A lone phenylalanine supplies the only aromatic ring in a patch of prolines, aliphatic side chains and polar loop residues on the target, a superoxide dismutase copper/zinc binding domain-containing protein from Astatotilapia calliptera. A 79-residue minibinder meets this patch with its third and fourth helices.

Target sequence: LSRRGYCSLGTWFGPGVSDGQVGFSRAVPQGPTTINVSLMSLNSIASGYHVHVLPLNPGSAEPCSNANIQGHFNPLAWNVSQSPPPGVGTVDQYEMGDISGKFGTLNDQNNFEAVYMDPDMSMTGPYSIVGRSLVVHNVSGHFKNTPGRPKCCTILICT

Starting binder: MTRLEKYKKVLEKLKKAKNKKELKSLIKELIEIAKEFGEDKIKLMFELHLERAEFLSFERAKKGVINIVSYFIYMIEKE

Modelled complex:
């Protein structure tokens, strides 16, 4: 197989807000994954973002739902109730796909740029994030009691 | 046949796959289509899903493959 050294986002789907890119790369095969975040149009309502298990089927009535893409990517079955607040702990204290947990939320941003190093996240083997989906959730506490929070999602496409 | 027609035919077979052996064979068909039409990015994504199928239940592997083929069909139709 050719190198799967860089992944980026495909087209965004869903009713939430997000635009831009998140790039995933490794400088060396067994090294940490570099996560290069460049998101926009967050409108101060985006918050959590997380890798989900499956790629998305655009033909689904709800492309970003767990019925389509399943839940958070958590292959080591981390107990999320043990996670510290977002951005407070070390990467091993969050679900493997929990970017906002590990490195902080998108709260109160319209544009957000950051570069993170994640030694926990893999781009090879059975725990690879490659070809899965990324979901951005809105913070809206006003929607906590409605089915599904507004969110948008995309596929992690690699070159 | 166009590549779109070829991908759609395999998608219909995927929906009917009953076990991982059939699923893997169909993923290999997808890889060959992508190869025939020089679609390296799509080919790599199918190769990933073939590899991933070794570590997933049949049902989860099947859903993932159906989803990724459907995604690329959608993108091709948008062109």
């Amino acid at each position: 197989l050719s190198r799967r050294g860089y992944c980026s986002l495909g087209t965004w789907f869903g009713p939430g807000v997000s635009d831009g890119q998140v790039g995933f790369s490794r400088a060396v095969p067994q090294g940490p994954t570099t996560i290069n975040v460049s998101l926009m149009s967050l409108n101060s309502i985006a918050s959590g973002y997380h890798v989900h298990v499956l790629p998305l089927n655009p033909g689904s009535a709800e492309p970003c739902s767990n019925a389509n893409i399943q839940g958070h990517f958590n292959p080591l079955a981390w107990n999320v109730s043990q996670s510290p607040p977002p951005g407070v702990g070390t990467v091993d204290q969050y679900e493997m796909g929990d970017i906002s947990g590990k490195f902080g939320t998108l709260n109160d941003q319209n544009n957000f740029e950051a570069v993170y190093m994640d030694p926990d996240m893999s781009m090879t083997g059975p725990y690879s994030i490659v070809g899965r989906s990324l979901v951005v959730h809105n913070v809206s506490g006003h929607f906590k009691n409605t089915p599904g929070r507004p969110k948008c999602c995309t596929i992690l496409i690699c070159t | 046949m166009t590549r779109l027609e070829k991908y759609k035919k395999v998608l219909e077979k995927l929906k009917k796959a009953k076990n991982k052996k059939e699923l893997k064979s169909l993923i290999k068909e997808l890889i060959e289509i992508a190869k025939e039409f020089g679609e390296d990015k799509i080919k790599l994504m199918f190769e990933l899903h073939l590899e991933r199928a070794e570590f997933l239940s049949f049902e989860r592997a099947k859903k993932g493959v159906i989803n990724i083929v459907s995604y690329f069909i959608y993108m091709i139709e948008k062109e």

All structures and outcomes here are predicted rather than measured, so real binding may differ. Each round makes substitutions in the template, the best binder so far. Because they come in groups, any explanation involving one residue is an inference.

Round 1 makes K41L+G64V+N67Y. Binder Lys41 rests on target Ile157, Gly64 grazes target Leu54 and Pro55, and Asn67 hydrogen-bonds to target Pro55 and Asn68. Predicted binding is much weaker. No reliable pose emerges, perhaps because larger residues at 64 and 67 crowd the target loop.

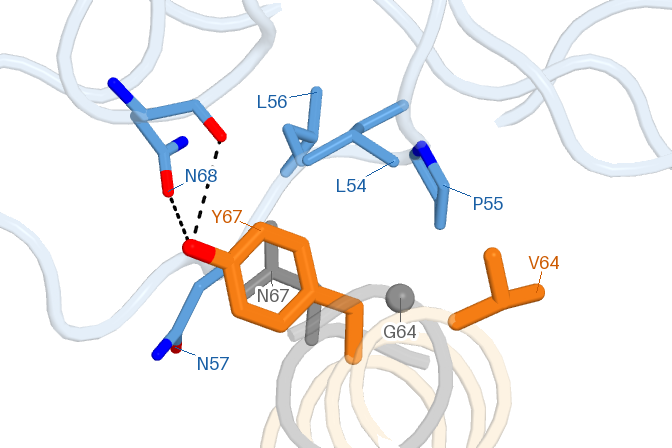
N67Y and G64V beside target Leu54, Pro55 and Asn68, with old side chains gray, new ones orange and target residues blue. Each close-up shows one of several predicted models, with close polar atoms joined by dashes; only those that persist from model to model count as bonds in the text.

Round 2 tries L48V+K63I+Y71A. Binder Leu48 touches target Val130, Lys63 hydrogen-bonds to the target's Ala67 backbone, and Tyr71 lies among target Phe13, Leu56 and Pro58. The modelled interaction gets far weaker. Ile63 lacks the hydrogen bond, and Ala71 reaches only target Pro58, probably leaving a hollow unfilled.

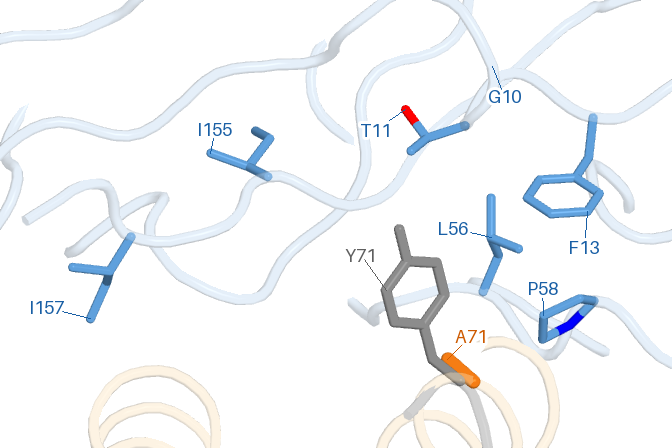
Y71A among target Phe13, Leu56 and Pro58.

Round 3 combines F55Y+G64S+Y71L. Binder Phe55 lies on target Pro126, Gly64 skirts target Pro55, and Tyr71 supplements its packing with a hydrogen bond to the target's Thr11 backbone. Predicted binding is improved, and this design becomes the template. Tyr55 and Ser64 keep similar contacts, Leu71 meets target Phe13, Pro58 and Thr154, and binder Met75 now reaches target Leu156. Leucine may fit well enough to outweigh the lost bond.

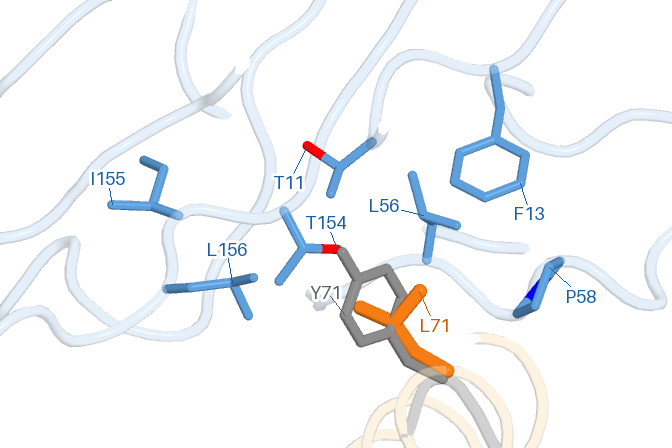
Y71L among target Phe13, Pro58 and Thr154.

Round 4 introduces K41L+R52T+L71G. Binder Lys41 now only brushes the target's C-terminal end, Arg52 hydrogen-bonds to the backbone of target Ser128 and Val130, and Leu71 occupies the hollow. Predicted binding is sharply reduced. Leu41 gains target Cys158, but Thr52 and Gly71 hardly reach the target, which likely loosens both helices.

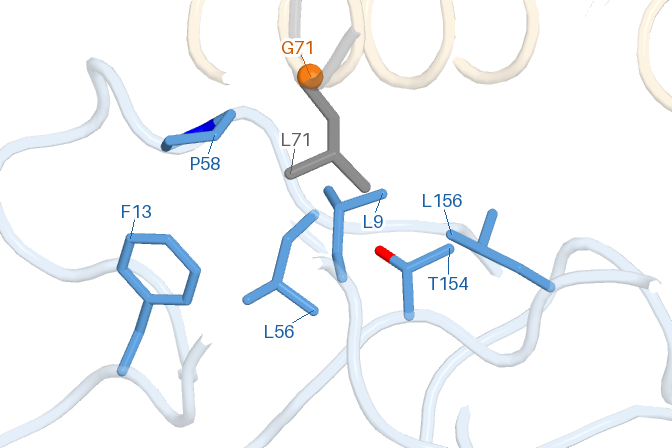
L71G near target Phe13, Pro58 and Thr154.

In round 5, L48R+R52W+I66F replaces Leu48 on target Val130, the backbone-bonding Arg52, and Ile66, which skims target Asn57. The modelled interaction gets much weaker. Trp52 lies along the target's Ser128 loop without hydrogen bonds, while Arg48 and Phe66 make little contact. Bulk seems a poor replacement for arginine's hydrogen-bond donors.

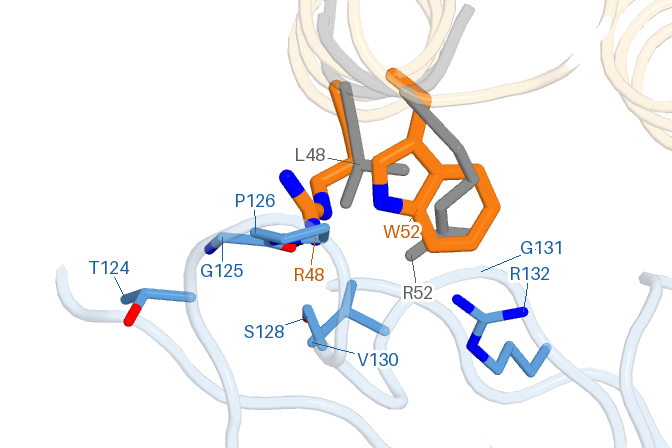
R52W and L48R beside target Ser128, Val130 and Arg132.

Round 6 makes H49V+E51W+M75V. Binder His49 and Glu51 have only glancing contacts, while Met75 touches target Leu156. Predicted binding is weaker. Trp51 settles on target Gly125 and Pro126, but binder Tyr55 loses that proline, and neither valine holds a contact. The new packing apparently costs more than it adds.

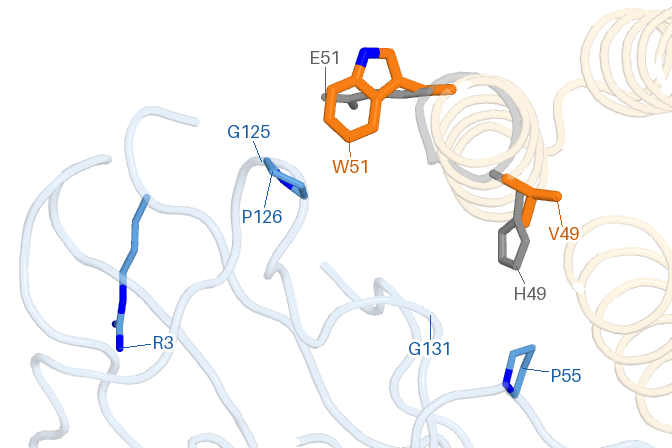
E51W and H49V near target Gly125, Pro126 and Gly131.

Round 7 tests M45Q+I68V+L71I. Binder Met45 covers target Gly131, Leu156 and Ile157, Ile68 meets target Pro55, and Leu71 adjoins target Phe13. Predicted binding is greatly reduced. Gln45 hydrogen-bonds to the target's Ile157 backbone but leaves Gly131, and Ile71 trades target Phe13 and Pro58 for Leu56. Polarity at 45 and branching near the backbone at 71 may both fit poorly.

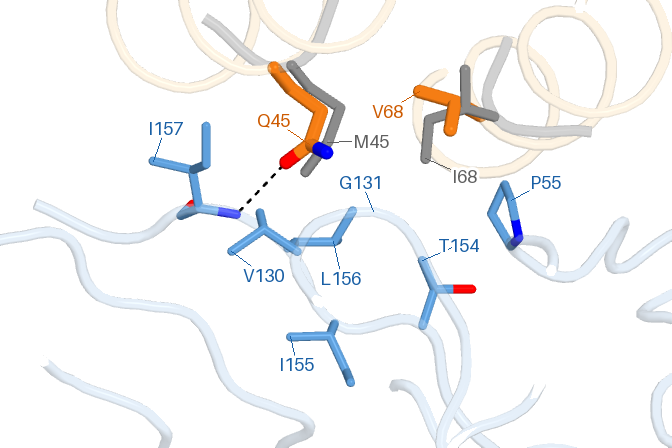
M45Q and I68V near target Pro55, Gly131 and Ile157.

Round 8 applies R52T+S64L+I68Q to the backbone-bonding Arg52 and to Ser64 and Ile68, both beside target Pro55. The modelled interaction gets far weaker. With no dependable pose to inspect, lost hydrogen bonds, crowding at 64 and polarity at 68 are only possible causes.

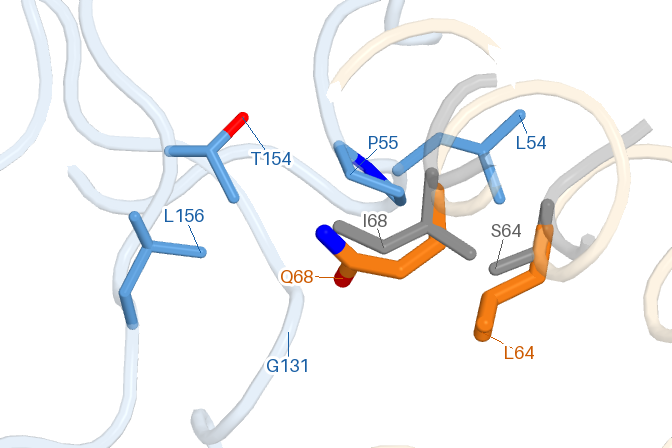
I68Q and S64L beside target Leu54 and Pro55.

In round 9, M45A+L71T+M75I changes both methionines touching target Leu156, along with Leu71 in the hollow. Predicted binding is much weaker. Ala45 and Ile75 largely lose contact, while Thr71 hydrogen-bonds to target Leu56 and Thr154. These bonds probably cannot repay the lost hydrophobic burial.

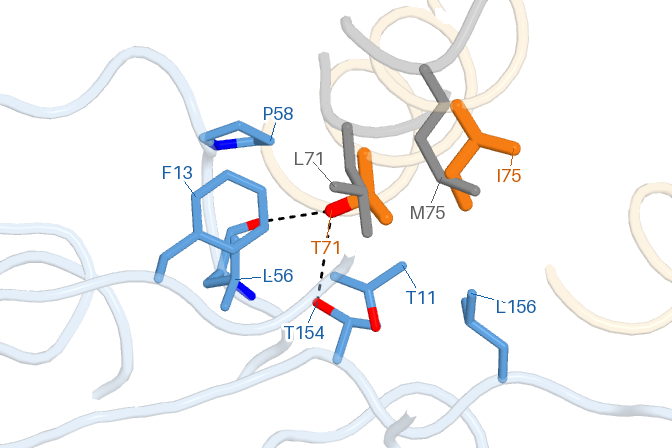
L71T and M75I near target Leu56, Thr154 and Leu156.

Round 10 tries R52Y+S64W+N67I. Binder Arg52 and Asn67 both hydrogen-bond to the target backbone, and Ser64 grazes target Pro55. Predicted binding is strongly reduced. Tyr52 still bonds to target Ser128 and Val130, and Trp64 reaches target Gly131, but Ile67 cannot reproduce asparagine's bonds. Binder Met45, Arg60 and Lys63 also lose contacts, suggesting that tryptophan disturbs the fit.

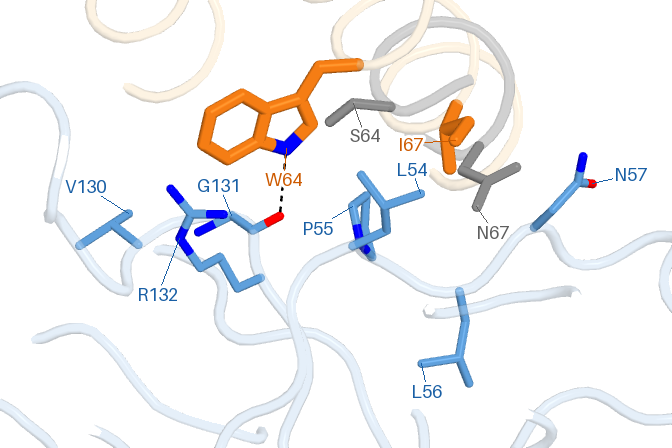
N67I and S64W near target Pro55, Asn57 and Gly131.

Round 11 combines L44T+R52D+S70T. Binder Leu44 touches target Ile157, Arg52 lies near the similarly charged target Arg132, and Ser70 skims target Asn57 and Pro58. The modelled interaction gets much weaker. Both threonines make contact, but Asp52 forms no salt bridge. Reaching the backbone appears to matter more than relieving charge repulsion.

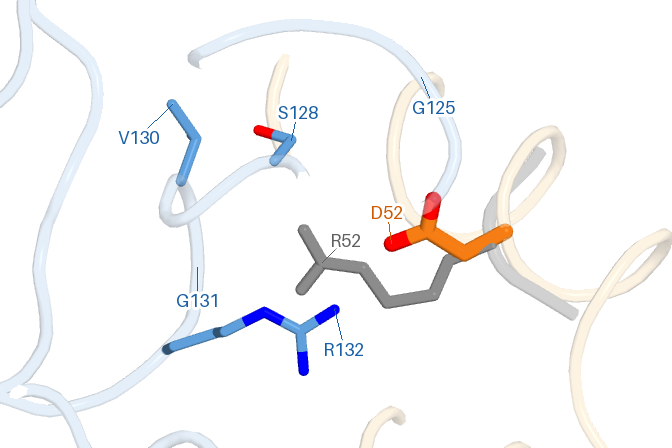
R52D near target Ser128, Val130 and Arg132.

Round 12 introduces R60V+I66M+I68K. Binder Arg60 hydrogen-bonds to target Gln70, Ile66 brushes target Asn57, and Ile68 rests on target Pro55. Predicted binding is far weaker. Val60 loses the bond, Met66 holds no contact, and binder Phe72 leaves target Leu156. Lys68 still meets the proline, probably at the cost of burying a charge.

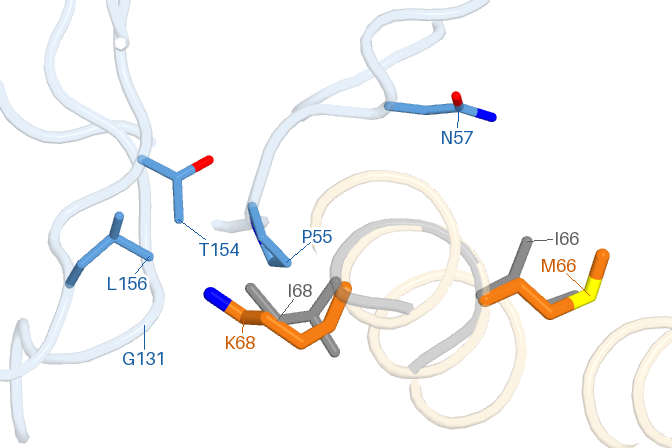
I68K and I66M near target Pro55 and Asn57.

Round 13 makes N67H+S70Y+L71W. Binder Asn67 bonds to target Pro55 and Asn68, Ser70 skirts target Asn57, and Leu71 fills the hollow. Predicted binding is greatly reduced. His67 keeps the backbone bonds but loses the one to the target's Asn68 side chain, and Tyr70 meets target Asn57. Trp71 spreads widely while binder Met75 loses target Leu156, so the hollow may be overfilled.

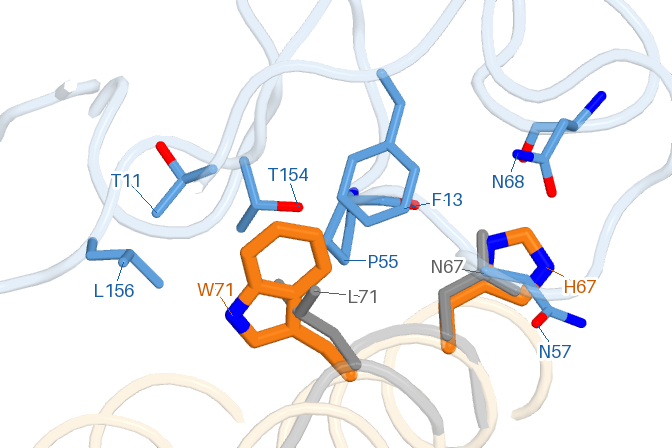
N67H and L71W near target Phe13, Pro55 and Asn68.

In round 14, L44A+L71N+Y74L replaces Leu44 on target Ile157, and Leu71 and Tyr74, which share target Phe13 and Pro58. The modelled interaction gets far weaker. Leu74 keeps both partners, but Ala44 loses contact, and Asn71 leaves target Phe13 while bonding to the Leu56 backbone. Reduced nonpolar packing is again a likely cause.

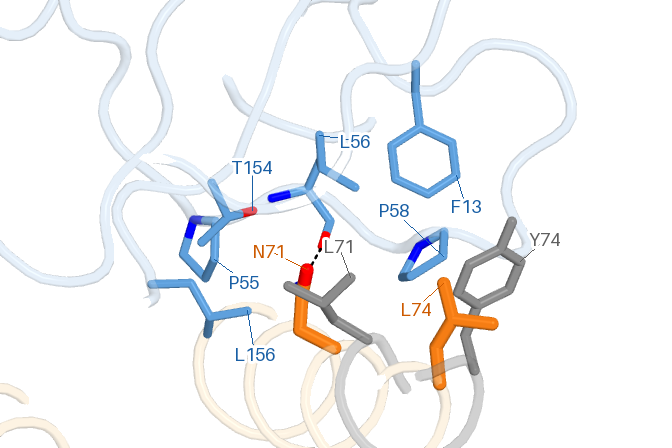
L71N and Y74L near target Phe13, Leu56 and Pro58.

Round 15 tests R60K+L71M+Y74F. Binder Arg60 bonds to target Gln70, while Leu71 and Tyr74 touch target Phe13 and Pro58. Predicted binding is essentially unchanged, and the template stays. Met71 and Phe74 preserve the packing, and Lys60 touches target Gln70 without a hydrogen bond. Neither that bond nor the tyrosine hydroxyl seems essential.

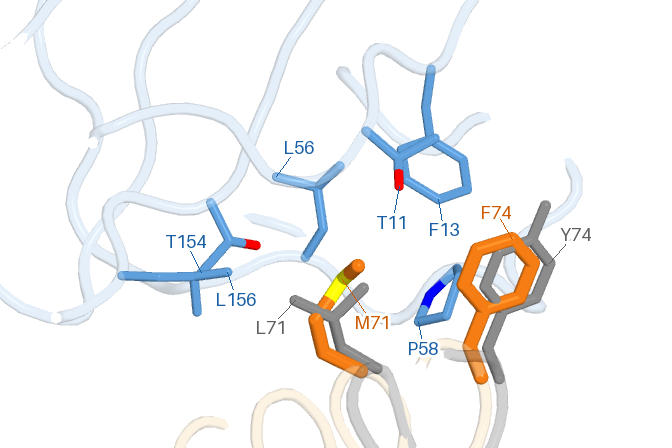
L71M and Y74F near target Phe13, Pro58 and Thr154.

Round 16 tries K41D+L56M+R60Q. Binder Lys41 brushes the target's C-terminal end, the binder's own Leu56 has no lasting contact, and Arg60 bonds to target Gln70. Predicted binding is stronger, making this the template. Asp41 lies against target Ile157, Cys158 and Thr159, hydrogen-bonding to that threonine's backbone and side chain. Gln60 keeps its bond, and Met56 only grazes the target. The short aspartate, a good hydrogen-bond acceptor, plausibly contributes, although it is not tested alone.

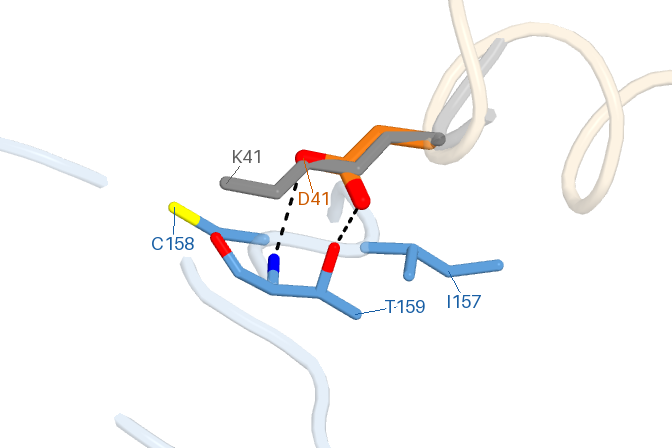
K41D beside target Ile157, Cys158 and Thr159.

The best design comes from round 16 and carries K41D+F55Y+L56M+R60Q+G64S+Y71L. Its interface is confidently modelled, and its predicted binding is much stronger than the starting binder's.

Final binder: MTRLEKYKKVLEKLKKAKNKKELKSLIKELIEIAKEFGEDDIKLMFELHLERAEYMSFEQAKKSVINIVSLFIYMIEKE

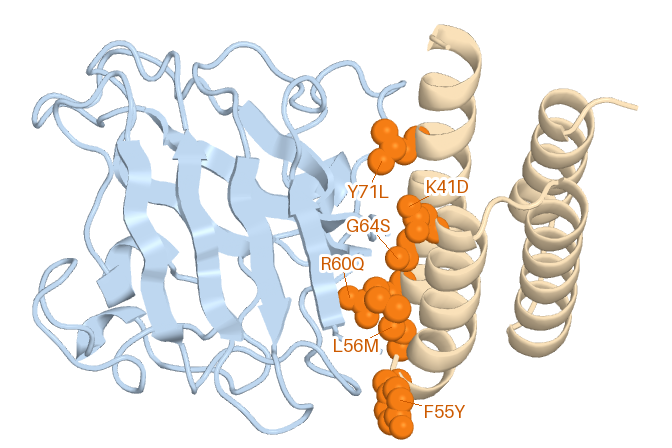
The final complex, with the target pale blue, the binder pale orange and side chains that differ from the start as orange spheres.

Against this target, the predictions favor close nonpolar packing secured by hydrogen bonds to the backbone. On binder helix 3, Leu44, Met45 and Leu48 supply hydrophobic cover for target Ile157, Leu156 and Val130. They are flanked by Asp41, bonding to target Thr159, and the long donor Arg52, reaching target Ser128 and Val130. An aromatic ring at 55 covers target Pro126.

On helix 4, the predictions favor a polar residue at 60, a small one at 64, Lys63 and Asn67 for hydrogen bonding, and nonpolar Ile68 against target Pro55. Position 71 does best with leucine or methionine beside target Phe13, supported by an aromatic residue at 74 and by Met75. The grouped substitutions argue against replacing Arg52 or Asn67, adding bulk at 64, making 45 or 68 polar, or giving 71 a tiny, polar, beta-branched or oversized side chain.